# Antibody Fv design against the enamine deaminase RidA

The target is RidA from Paenibacillaceae, an enzyme that hydrolyses reactive enamine and imine intermediates. The binder is an antibody Fv.

Target sequence (possibly one domain of the protein): MKEYIKSGLPLAYSDAVIIDKTIFVAGQGPDNLDVAFEDQIGQTIKNLEKVLLKVEASLKDVVKVTVILNYEKITPQMLEEVYKDYFTEPYPARTVFNSDIGFNIQIDAIAVKS

Starting Fv: VH: QVQLQESGPGLVKPSETLSLTCTVSGGSITNSGGELGWIRQPPGKGLEWIGSIDENGSTNYNPSLKSRVTISVDTSKNQFSLKMNSMTAADTAVYYCARTQGPGNPRAALLLKGAFAYWGQGTLVTVSS VL: QSALTQPPSVSGAPGQRVAISCTGSSANIGDDKVVHWYQQLPRTAPKLLIYGYNPQPSGVPDRFSGSQSGTSASLVITGLQPEDEADYFCQSYDDSLDRVVFGTGTKVTVL

Folding the sequences together gives this model.
Amino acid sequence: MKEYIKSGLPLAYSDAVIIDKTIFVAGQGPDNLDVAFEDQIGQTIKNLEKVLLKVEASLKDVVKVTVILNYEKITPQMLEEVYKDYFTEPYPARTVFNSDIGFNIQIDAIAVKS
Amino acid sequence: QVQLQESGPGLVKPSETLSLTCTVSGGSITNSGGELGWIRQPPGKGLEWIGSIDENGSTNYNPSLKSRVTISVDTSKNQFSLKMNSMTAADTAVYYCARTQGPGNPRAALLLKGAFAYWGQGTLVTVSS
Amino acid sequence: QSALTQPPSVSGAPGQRVAISCTGSSANIGDDKVVHWYQQLPRTAPKLLIYGYNPQPSGVPDRFSGSQSGTSASLVITGLQPEDEADYFCQSYDDSLDRVVFGTGTKVTVL
């Protein structure tokens, strides 16, 4: 059974899609670019957490993360310093790569409810 | 954190050119997504958009003012400016510089379109002979 | 030059609900356009109060809310407070002119 969580905006994507216990979370970014890069990372992770809360899940349920960074602005080292405050062992699988997406950071996730 | 401050003369003679500068601090003028604008308000009246410039240098102007207005940016000084030619008494107003918030995602880009989150304190410009 | 139409004034007693309308055309308020709201206290710069159809910047009280339907938008103040006495402006983007468009402004008086 598939459940689609609406974004609530006129945008052509769902915030999340749920198939049984598996949750696919759309890419999240920071609220604004006028704060420090470390705060942009934190905002992005908190926005991911907000979507998970809509479906009664949390960051502890995340099993896979994809992080897109603009390396000219946010390095993998900067990501690590903030990321470790939100994700604890056992860590999700993670892919990080560089792309000019017009924003500095985007994170999507796959979570599995227990 | 982002702050804007207008500077320039408070008194301009008729037919002369107004020149104002806005200094941005707490963030780069070219920091992604933000637009820079000038808005004026005649005493006791509403807000009138004069024009805007984006981070790529593209300008848009109020068509009623376009023939007299130039907005430019100086990235090395983190400043942008307004020149308005042929000033008349009708141009007496408080002049504000303003900036949109830089959107960090597609949702924010949709919601923040044209929304001036940061304003200078405003500077009164009087046109008087 | 099109401007968004607002009532010149509205009033209410403390604790009451007031609503401010903002009417435009399909080019500037239509189905997929967003409207912003600004509060301007006496002798101060405008302050962004509502952006998009309802998201609020940090520090804006919950008693302020926005909505849109058709070519109209509305700002609602519930639990009206004396410090809410100010001028309020709506603002949108005019697709036909590629321009920022402000409303005519509304003075809110707290009785």

The site is mostly loops. One stretch runs from Ser7 to Tyr13 and includes the nonpolar Leu9, Pro10 and Leu11. A more polar stretch runs from Gly29 to Asp34, with Phe103 nearby. Heavy- and light-chain residues carry the prefixes H: and L:, and target residues have none. Numbering is sequential along each chain and follows no antibody scheme.

All structures and binding outcomes here come from a model, and none has been measured. Each mutant is made from, and compared with, the best design so far, called the baseline. The first baseline is the starting Fv, which meets the target mainly through CDR-H3.

Mutant 1. Changing H:Thr100 to Tyr, H:Gly104 to Met and H:Arg107 to Val, all in CDR-H3, is predicted to make binding weaker. In the baseline, H:Thr100 has no lasting contact, H:Gly104 skims the Gly29 to Leu33 stretch and Phe103, and H:Arg107 hydrogen-bonds to the Ser7 backbone while lying against Leu9. The mutant cannot be placed reliably on the target. Valine cannot supply arginine's hydrogen bond, and methionine may crowd the loop, but the effects cannot be separated. The baseline stays.

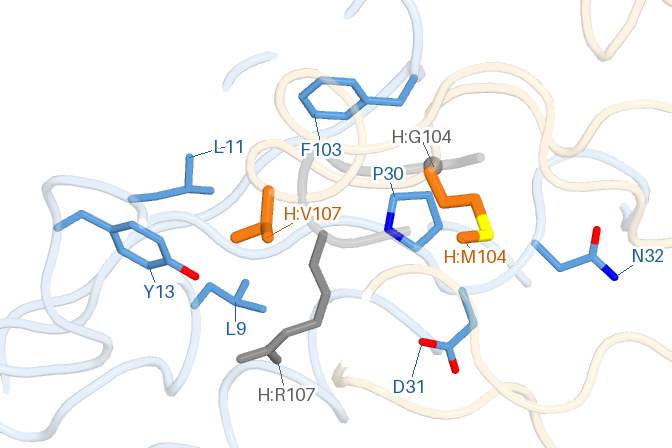
H:Gly104 to Met and H:Arg107 to Val near Leu9, Pro30 and Phe103, with old side chains in gray, new ones in orange and target residues in blue. Only one of the repeated predictions is pictured each time, with dashes for its possible hydrogen bonds; some don't hold up in repeat predictions, and the text doesn't count them.

Mutant 2. Introducing H:Asn31 to Tyr into CDR-H1 decreases the predicted affinity for the target. The asparagine only grazes Leu33 and Lys73, yet with tyrosine the model finds no dependable binding mode. Such light contacts do not explain the loss, and the substitution is not kept.

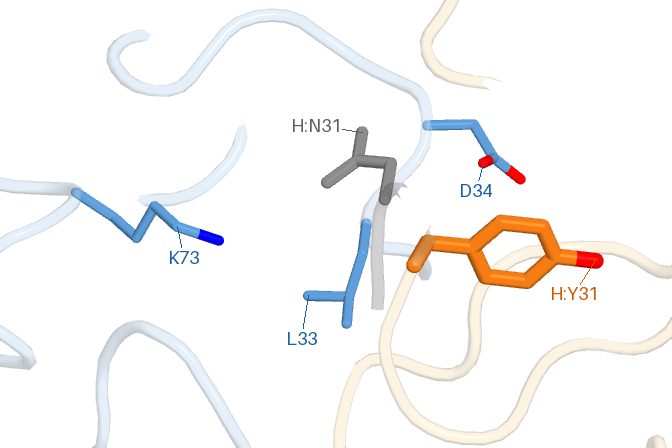
H:Asn31 to Tyr near Leu33, Asp34 and Lys73, with the mutant laid onto the baseline's pose.

Mutant 3. For this binder, H:Pro106 to Leu in CDR-H3 is predicted to help binding. The proline rests on Phe103, whereas the leucine reaches Leu11. H:Gln101 gains a hydrogen bond to the Asp31 backbone and H:Asn105 gains one to the Gly29 backbone, although H:Leu110 slips off Pro10. Leucine suits a nonpolar neighbour, and removing the proline ring may let the loop settle closer to the target's backbone. This mutant becomes the baseline.

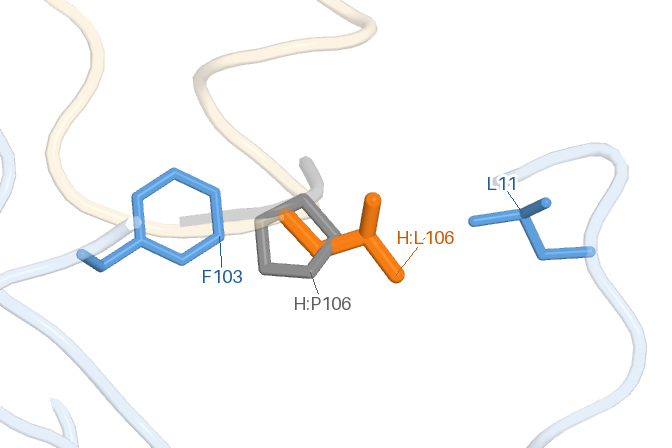
H:Pro106 to Leu, shown with Leu11 and Phe103.

Mutant 4. With H:Gly104 to Lys, the modelled grip on the target is much looser than before. The glycine lies close to Gly29 through Leu33, Phe103 and Ile105, touching them only lightly. The lysine mutant has no reliable pose. A long, charged side chain probably has no room here, and the loop may also need a backbone shape that glycine adopts easily. The baseline is unchanged.

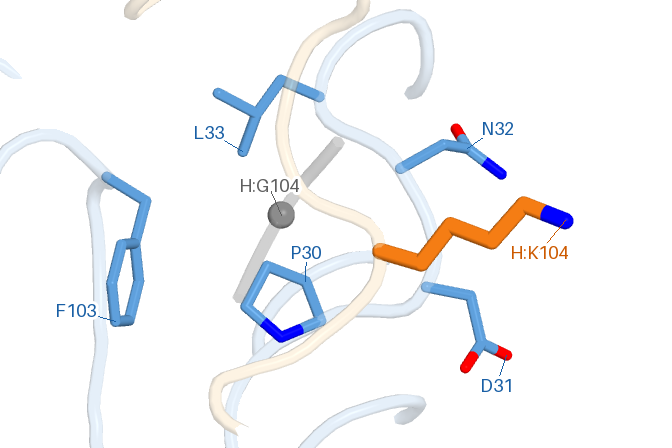
H:Gly104 to Lys beside Pro30 to Leu33 and Phe103.

Mutant 5. Together, H:Gly102 to Ala and H:Leu110 to Phe in CDR-H3 make predicted binding stronger. The alanine keeps glycine's backbone hydrogen bonds to Leu33 and Asp34, and adds packing against Leu33. The phenylalanine covers Pro10 as well as Leu9 and Leu11, which the leucine already reached. Elsewhere, H:Leu106 picks up Tyr13 and L:Tyr53 settles against Leu9, while H:Gln101 loses its bond to Asp31. Both substitutions plausibly bury more nonpolar surface, so neither can take sole credit. Both enter the baseline.

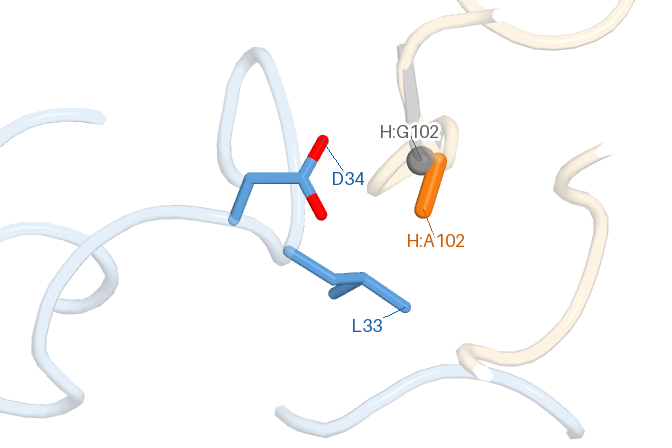
H:Gly102 to Ala next to Leu33 and Asp34.

Mutant 6. Introducing H:Arg99 to Thr, H:Asn105 to Thr and H:Phe110 to Leu into CDR-H3 greatly decreases the computed affinity. In the baseline, the arginine forms a salt bridge with Asp34, the asparagine hydrogen-bonds to the Gly29 and Pro30 backbone, and the phenylalanine spans Leu9 to Leu11. No trustworthy complex emerges for the mutant. Leucine served at H:110 in earlier baselines, so the two polar positions are the likelier cause. The baseline stays.

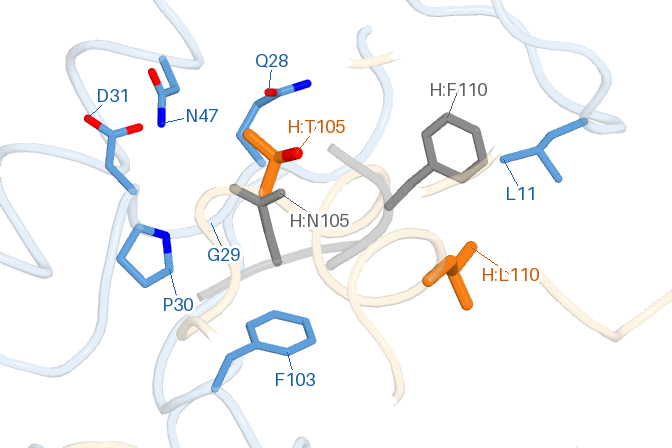
H:Asn105 to Thr and H:Phe110 to Leu, with Leu11, Gly29, Pro30 and Phe103.

Mutant 7. For the current baseline, H:Asn31 to Tyr is predicted to be roughly binding-neutral. The asparagine now hydrogen-bonds to Asp34, and the tyrosine makes no stable contact, so that bond appears dispensable. The same substitution was harmful in mutant 2, which suggests that its effect depends on the rest of the interface. It is not adopted here.

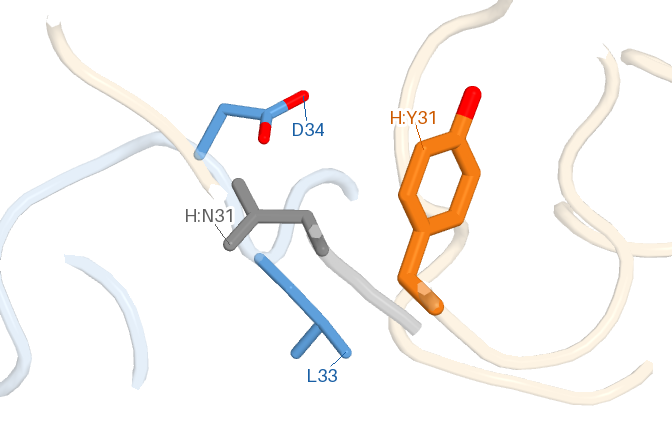
H:Asn31 to Tyr beside Leu33 and Asp34.

Mutant 8. With H:Phe110 to Trp, H:Leu111 to Phe and, in CDR-L1, L:Asp32 to Gly, the predicted grip is far looser than before. The tryptophan keeps Leu9 and Pro10 but misses Leu11, and H:Phe111 touches Leu9 just as the leucine did. The glycine gives up the aspartate's contact with Pro10. H:Leu106 also leaves Leu11 and Tyr13, and L:Tyr53 leaves Leu9. The larger rings may hold the binder away from this nonpolar patch, though the light-chain change could contribute. None is kept.

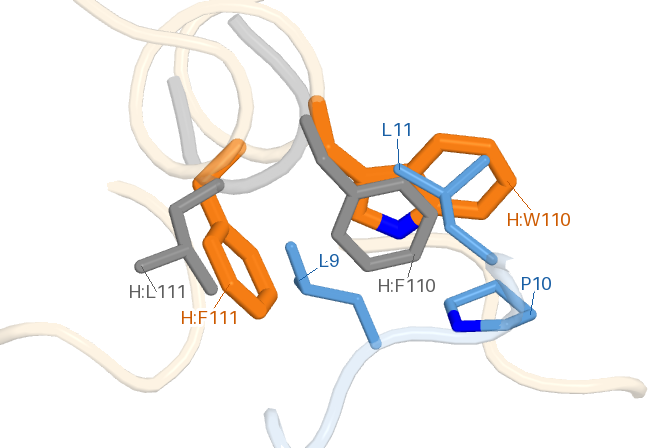
H:Phe110 to Trp and H:Leu111 to Phe against Leu9, Pro10 and Leu11.

Mutant 9. The combination of H:Leu106 to Ile, H:Arg107 to Trp and L:Asp31 to Glu makes modelled binding much weaker. Residue H:106 shifts from Leu11 and Tyr13 to Phe103. The tryptophan takes over the vacated surface, abandoning arginine's Ser7 hydrogen bond and Leu9 contact. H:Asn105 loses Gly29 and H:Phe110 loses Leu9, while L:31 in CDR-L1 has no steady contact in either form. The loop seems to rearrange, with new packing that does not repay the lost bonds. The baseline stays.

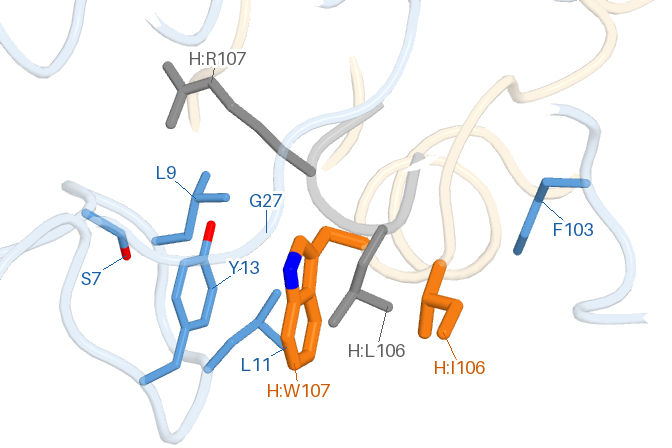
H:Arg107 to Trp and H:Leu106 to Ile among Ser7, Leu9, Leu11, Tyr13 and Phe103.

Mutant 10. Introducing H:Gly104 to Leu, H:Leu111 to Phe and, in CDR-L2, L:Tyr53 to Met sharply decreases the expected affinity. In the baseline, H:Leu111 and L:Tyr53 both lean on Leu9, and the glycine sits by the Pro30 loop. The mutant's placement is uncertain. Mutant 8 could still be placed with H:Phe111, whereas methionine and lysine at H:104 also came without a reliable pose, so the glycine substitution is the main suspect. All are discarded.

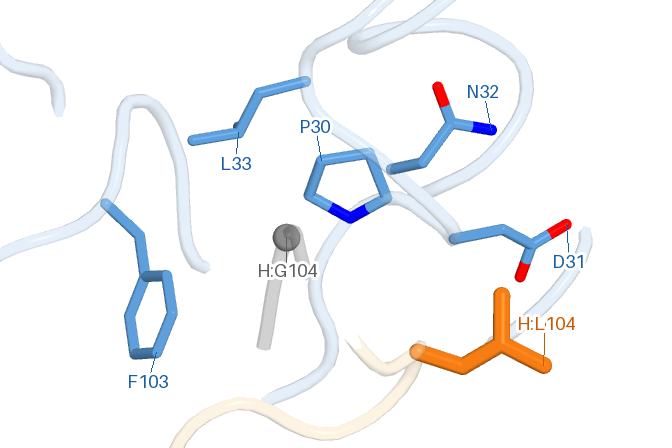
H:Gly104 to Leu near Pro30 to Leu33 and Phe103, with the mutant laid onto the baseline's pose.

Mutant 11. For this binder, H:Arg99 to Gln, H:Asn105 to Ser and H:Phe110 to Val are together predicted to hinder binding. Neutral glutamine does not replace the salt bridge, and H:Val2 and H:Asn31 also lose Asp34. The shorter serine keeps the Pro30 hydrogen bond but drops the one to Gly29. Valine still touches Leu9 to Leu11. H:Ala108 gains Asp31, while H:Leu106 loses Tyr13. The missing polar contacts probably account for much of the decline, and the baseline stays.

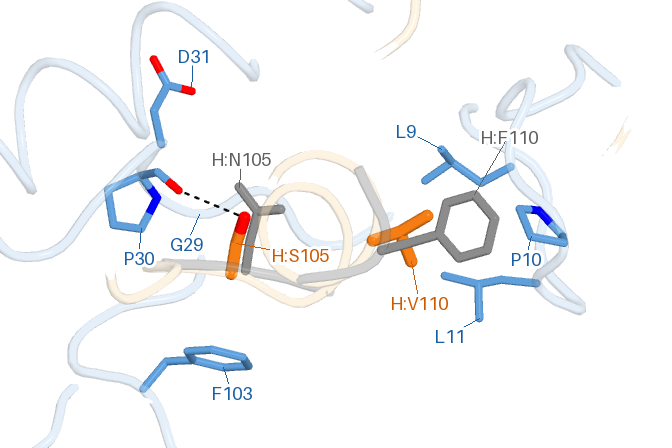
H:Asn105 to Ser and H:Phe110 to Val, with Leu9 to Leu11 and Gly29 to Asp31.

Mutant 12. With H:Ser32 to Ile in CDR-H1, H:Arg99 to Ile and L:Asp32 to Thr, the computed grip is far looser than before. Residue H:32 only brushes the target in either form, and the threonine has a fainter contact with Pro10 than the aspartate did. Isoleucine at H:99 cannot pair with Asp34, which also loses H:Val2, H:Asn31 and the backbone bond from H:Ala102. As in mutant 11, this suggests that the arginine holds a wider network around Asp34 in place. Nothing is carried forward.

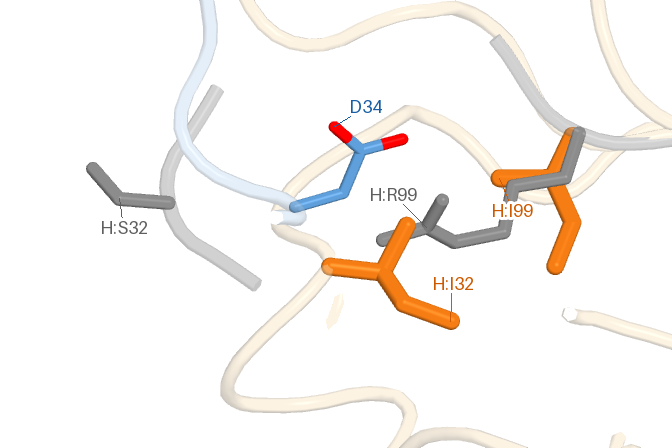
H:Ser32 to Ile and H:Arg99 to Ile near Asp34, with the baseline binder laid onto the new pose.

Mutant 13. Changing H:Asn31 to Tyr, H:Pro103 to Ala in CDR-H3 and L:Gln56 to Arg in CDR-L2 is predicted to make binding stronger. The tyrosine again forgoes the Asp34 bond, and L:56 has no lasting contact before or after. The alanine, like the proline, only skims the target around Asp31, Leu33 and Phe103. Its neighbours change more: H:Gln101 bonds to the Asp31 backbone, H:Gly104 makes a backbone-to-backbone bond with Pro30, and H:Asn105 bonds to Asp31. Meanwhile H:Leu106 leaves Leu11 and Tyr13, and L:Tyr53 leaves Leu9. Removing the proline may free the loop to form these bonds, but that substitution is not tested alone. All three join the baseline.

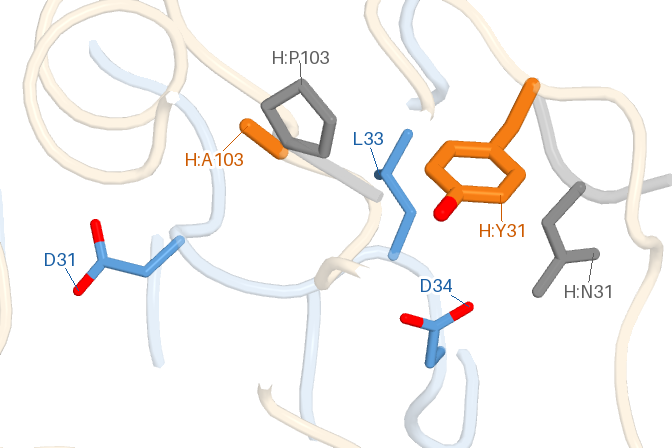
H:Pro103 to Ala and H:Asn31 to Tyr, with Asp31, Leu33 and Asp34.

Mutant 14. Introducing H:Ala103 to Lys and H:Gly104 to Ala greatly decreases the predicted affinity. In the baseline, H:Ala103 lightly touches the target and the H:Gly104 backbone bonds to Pro30. The mutant yields no credible pose. Even a methyl group may be too much at H:104, although the lysine could share the blame. The baseline stays.

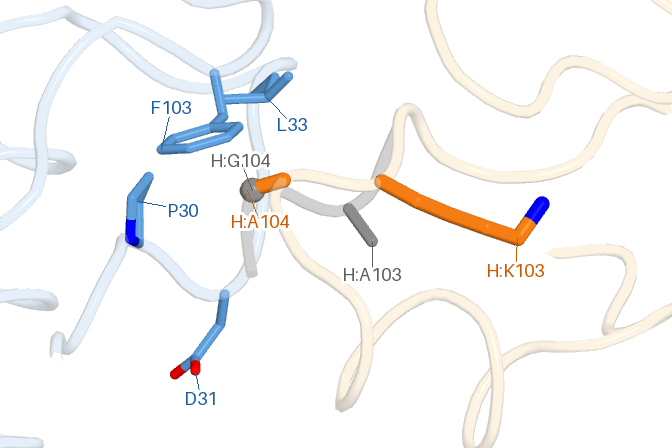
H:Gly104 to Ala and H:Ala103 to Lys near Pro30, Asp31, Leu33 and Phe103.

The best design overall is mutant 13. It carries H:Asn31 to Tyr, H:Gly102 to Ala, H:Pro103 to Ala, H:Pro106 to Leu, H:Leu110 to Phe and L:Gln56 to Arg. It is predicted to bind far better than the starting Fv, and its interface is modelled with confidence.

Final Fv: VH: QVQLQESGPGLVKPSETLSLTCTVSGGSITYSGGELGWIRQPPGKGLEWIGSIDENGSTNYNPSLKSRVTISVDTSKNQFSLKMNSMTAADTAVYYCARTQAAGNLRAAFLLKGAFAYWGQGTLVTVSS VL: QSALTQPPSVSGAPGQRVAISCTGSSANIGDDKVVHWYQQLPRTAPKLLIYGYNPRPSGVPDRFSGSQSGTSASLVITGLQPEDEADYFCQSYDDSLDRVVFGTGTKVTVL

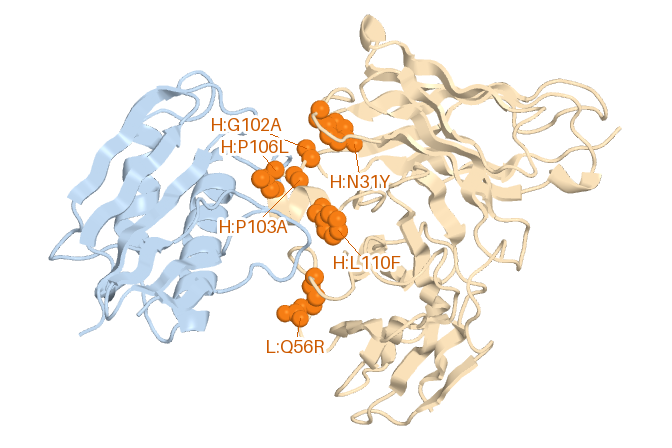
The final complex, with the target in pale blue, the binder in pale orange and the side chains that differ from the start as orange spheres.

The predictions favor a CDR-H3 that fits closely along the Gly29 to Asp34 loop. Asp34 wants a positive partner, H:Arg99, supported by H:Tyr118, H:Val2 and the H:Ala102 backbone. The rest of that loop wants hydrogen bonds, largely to its backbone, from H:Gln101, H:Ala102, H:Gly104 and H:Asn105. Small residues suit H:102 to H:104, and the changes away from proline at H:103 and H:106 both appear in improved designs.

Around Leu9 and Pro10, the predictions favor nonpolar cover from H:Phe110 and H:Leu111, with H:Arg107 lying along Leu9 and bonding to the Ser7 backbone. Packing on Leu11 and Tyr13 seems optional, since the final design does without it.

Above all, the predictions argue against any side chain at H:104. They also disfavor replacing either arginine or H:Asn105, and adding bulk at H:110 and H:111 beyond that of the final design, although these changes are seen only in combination with others.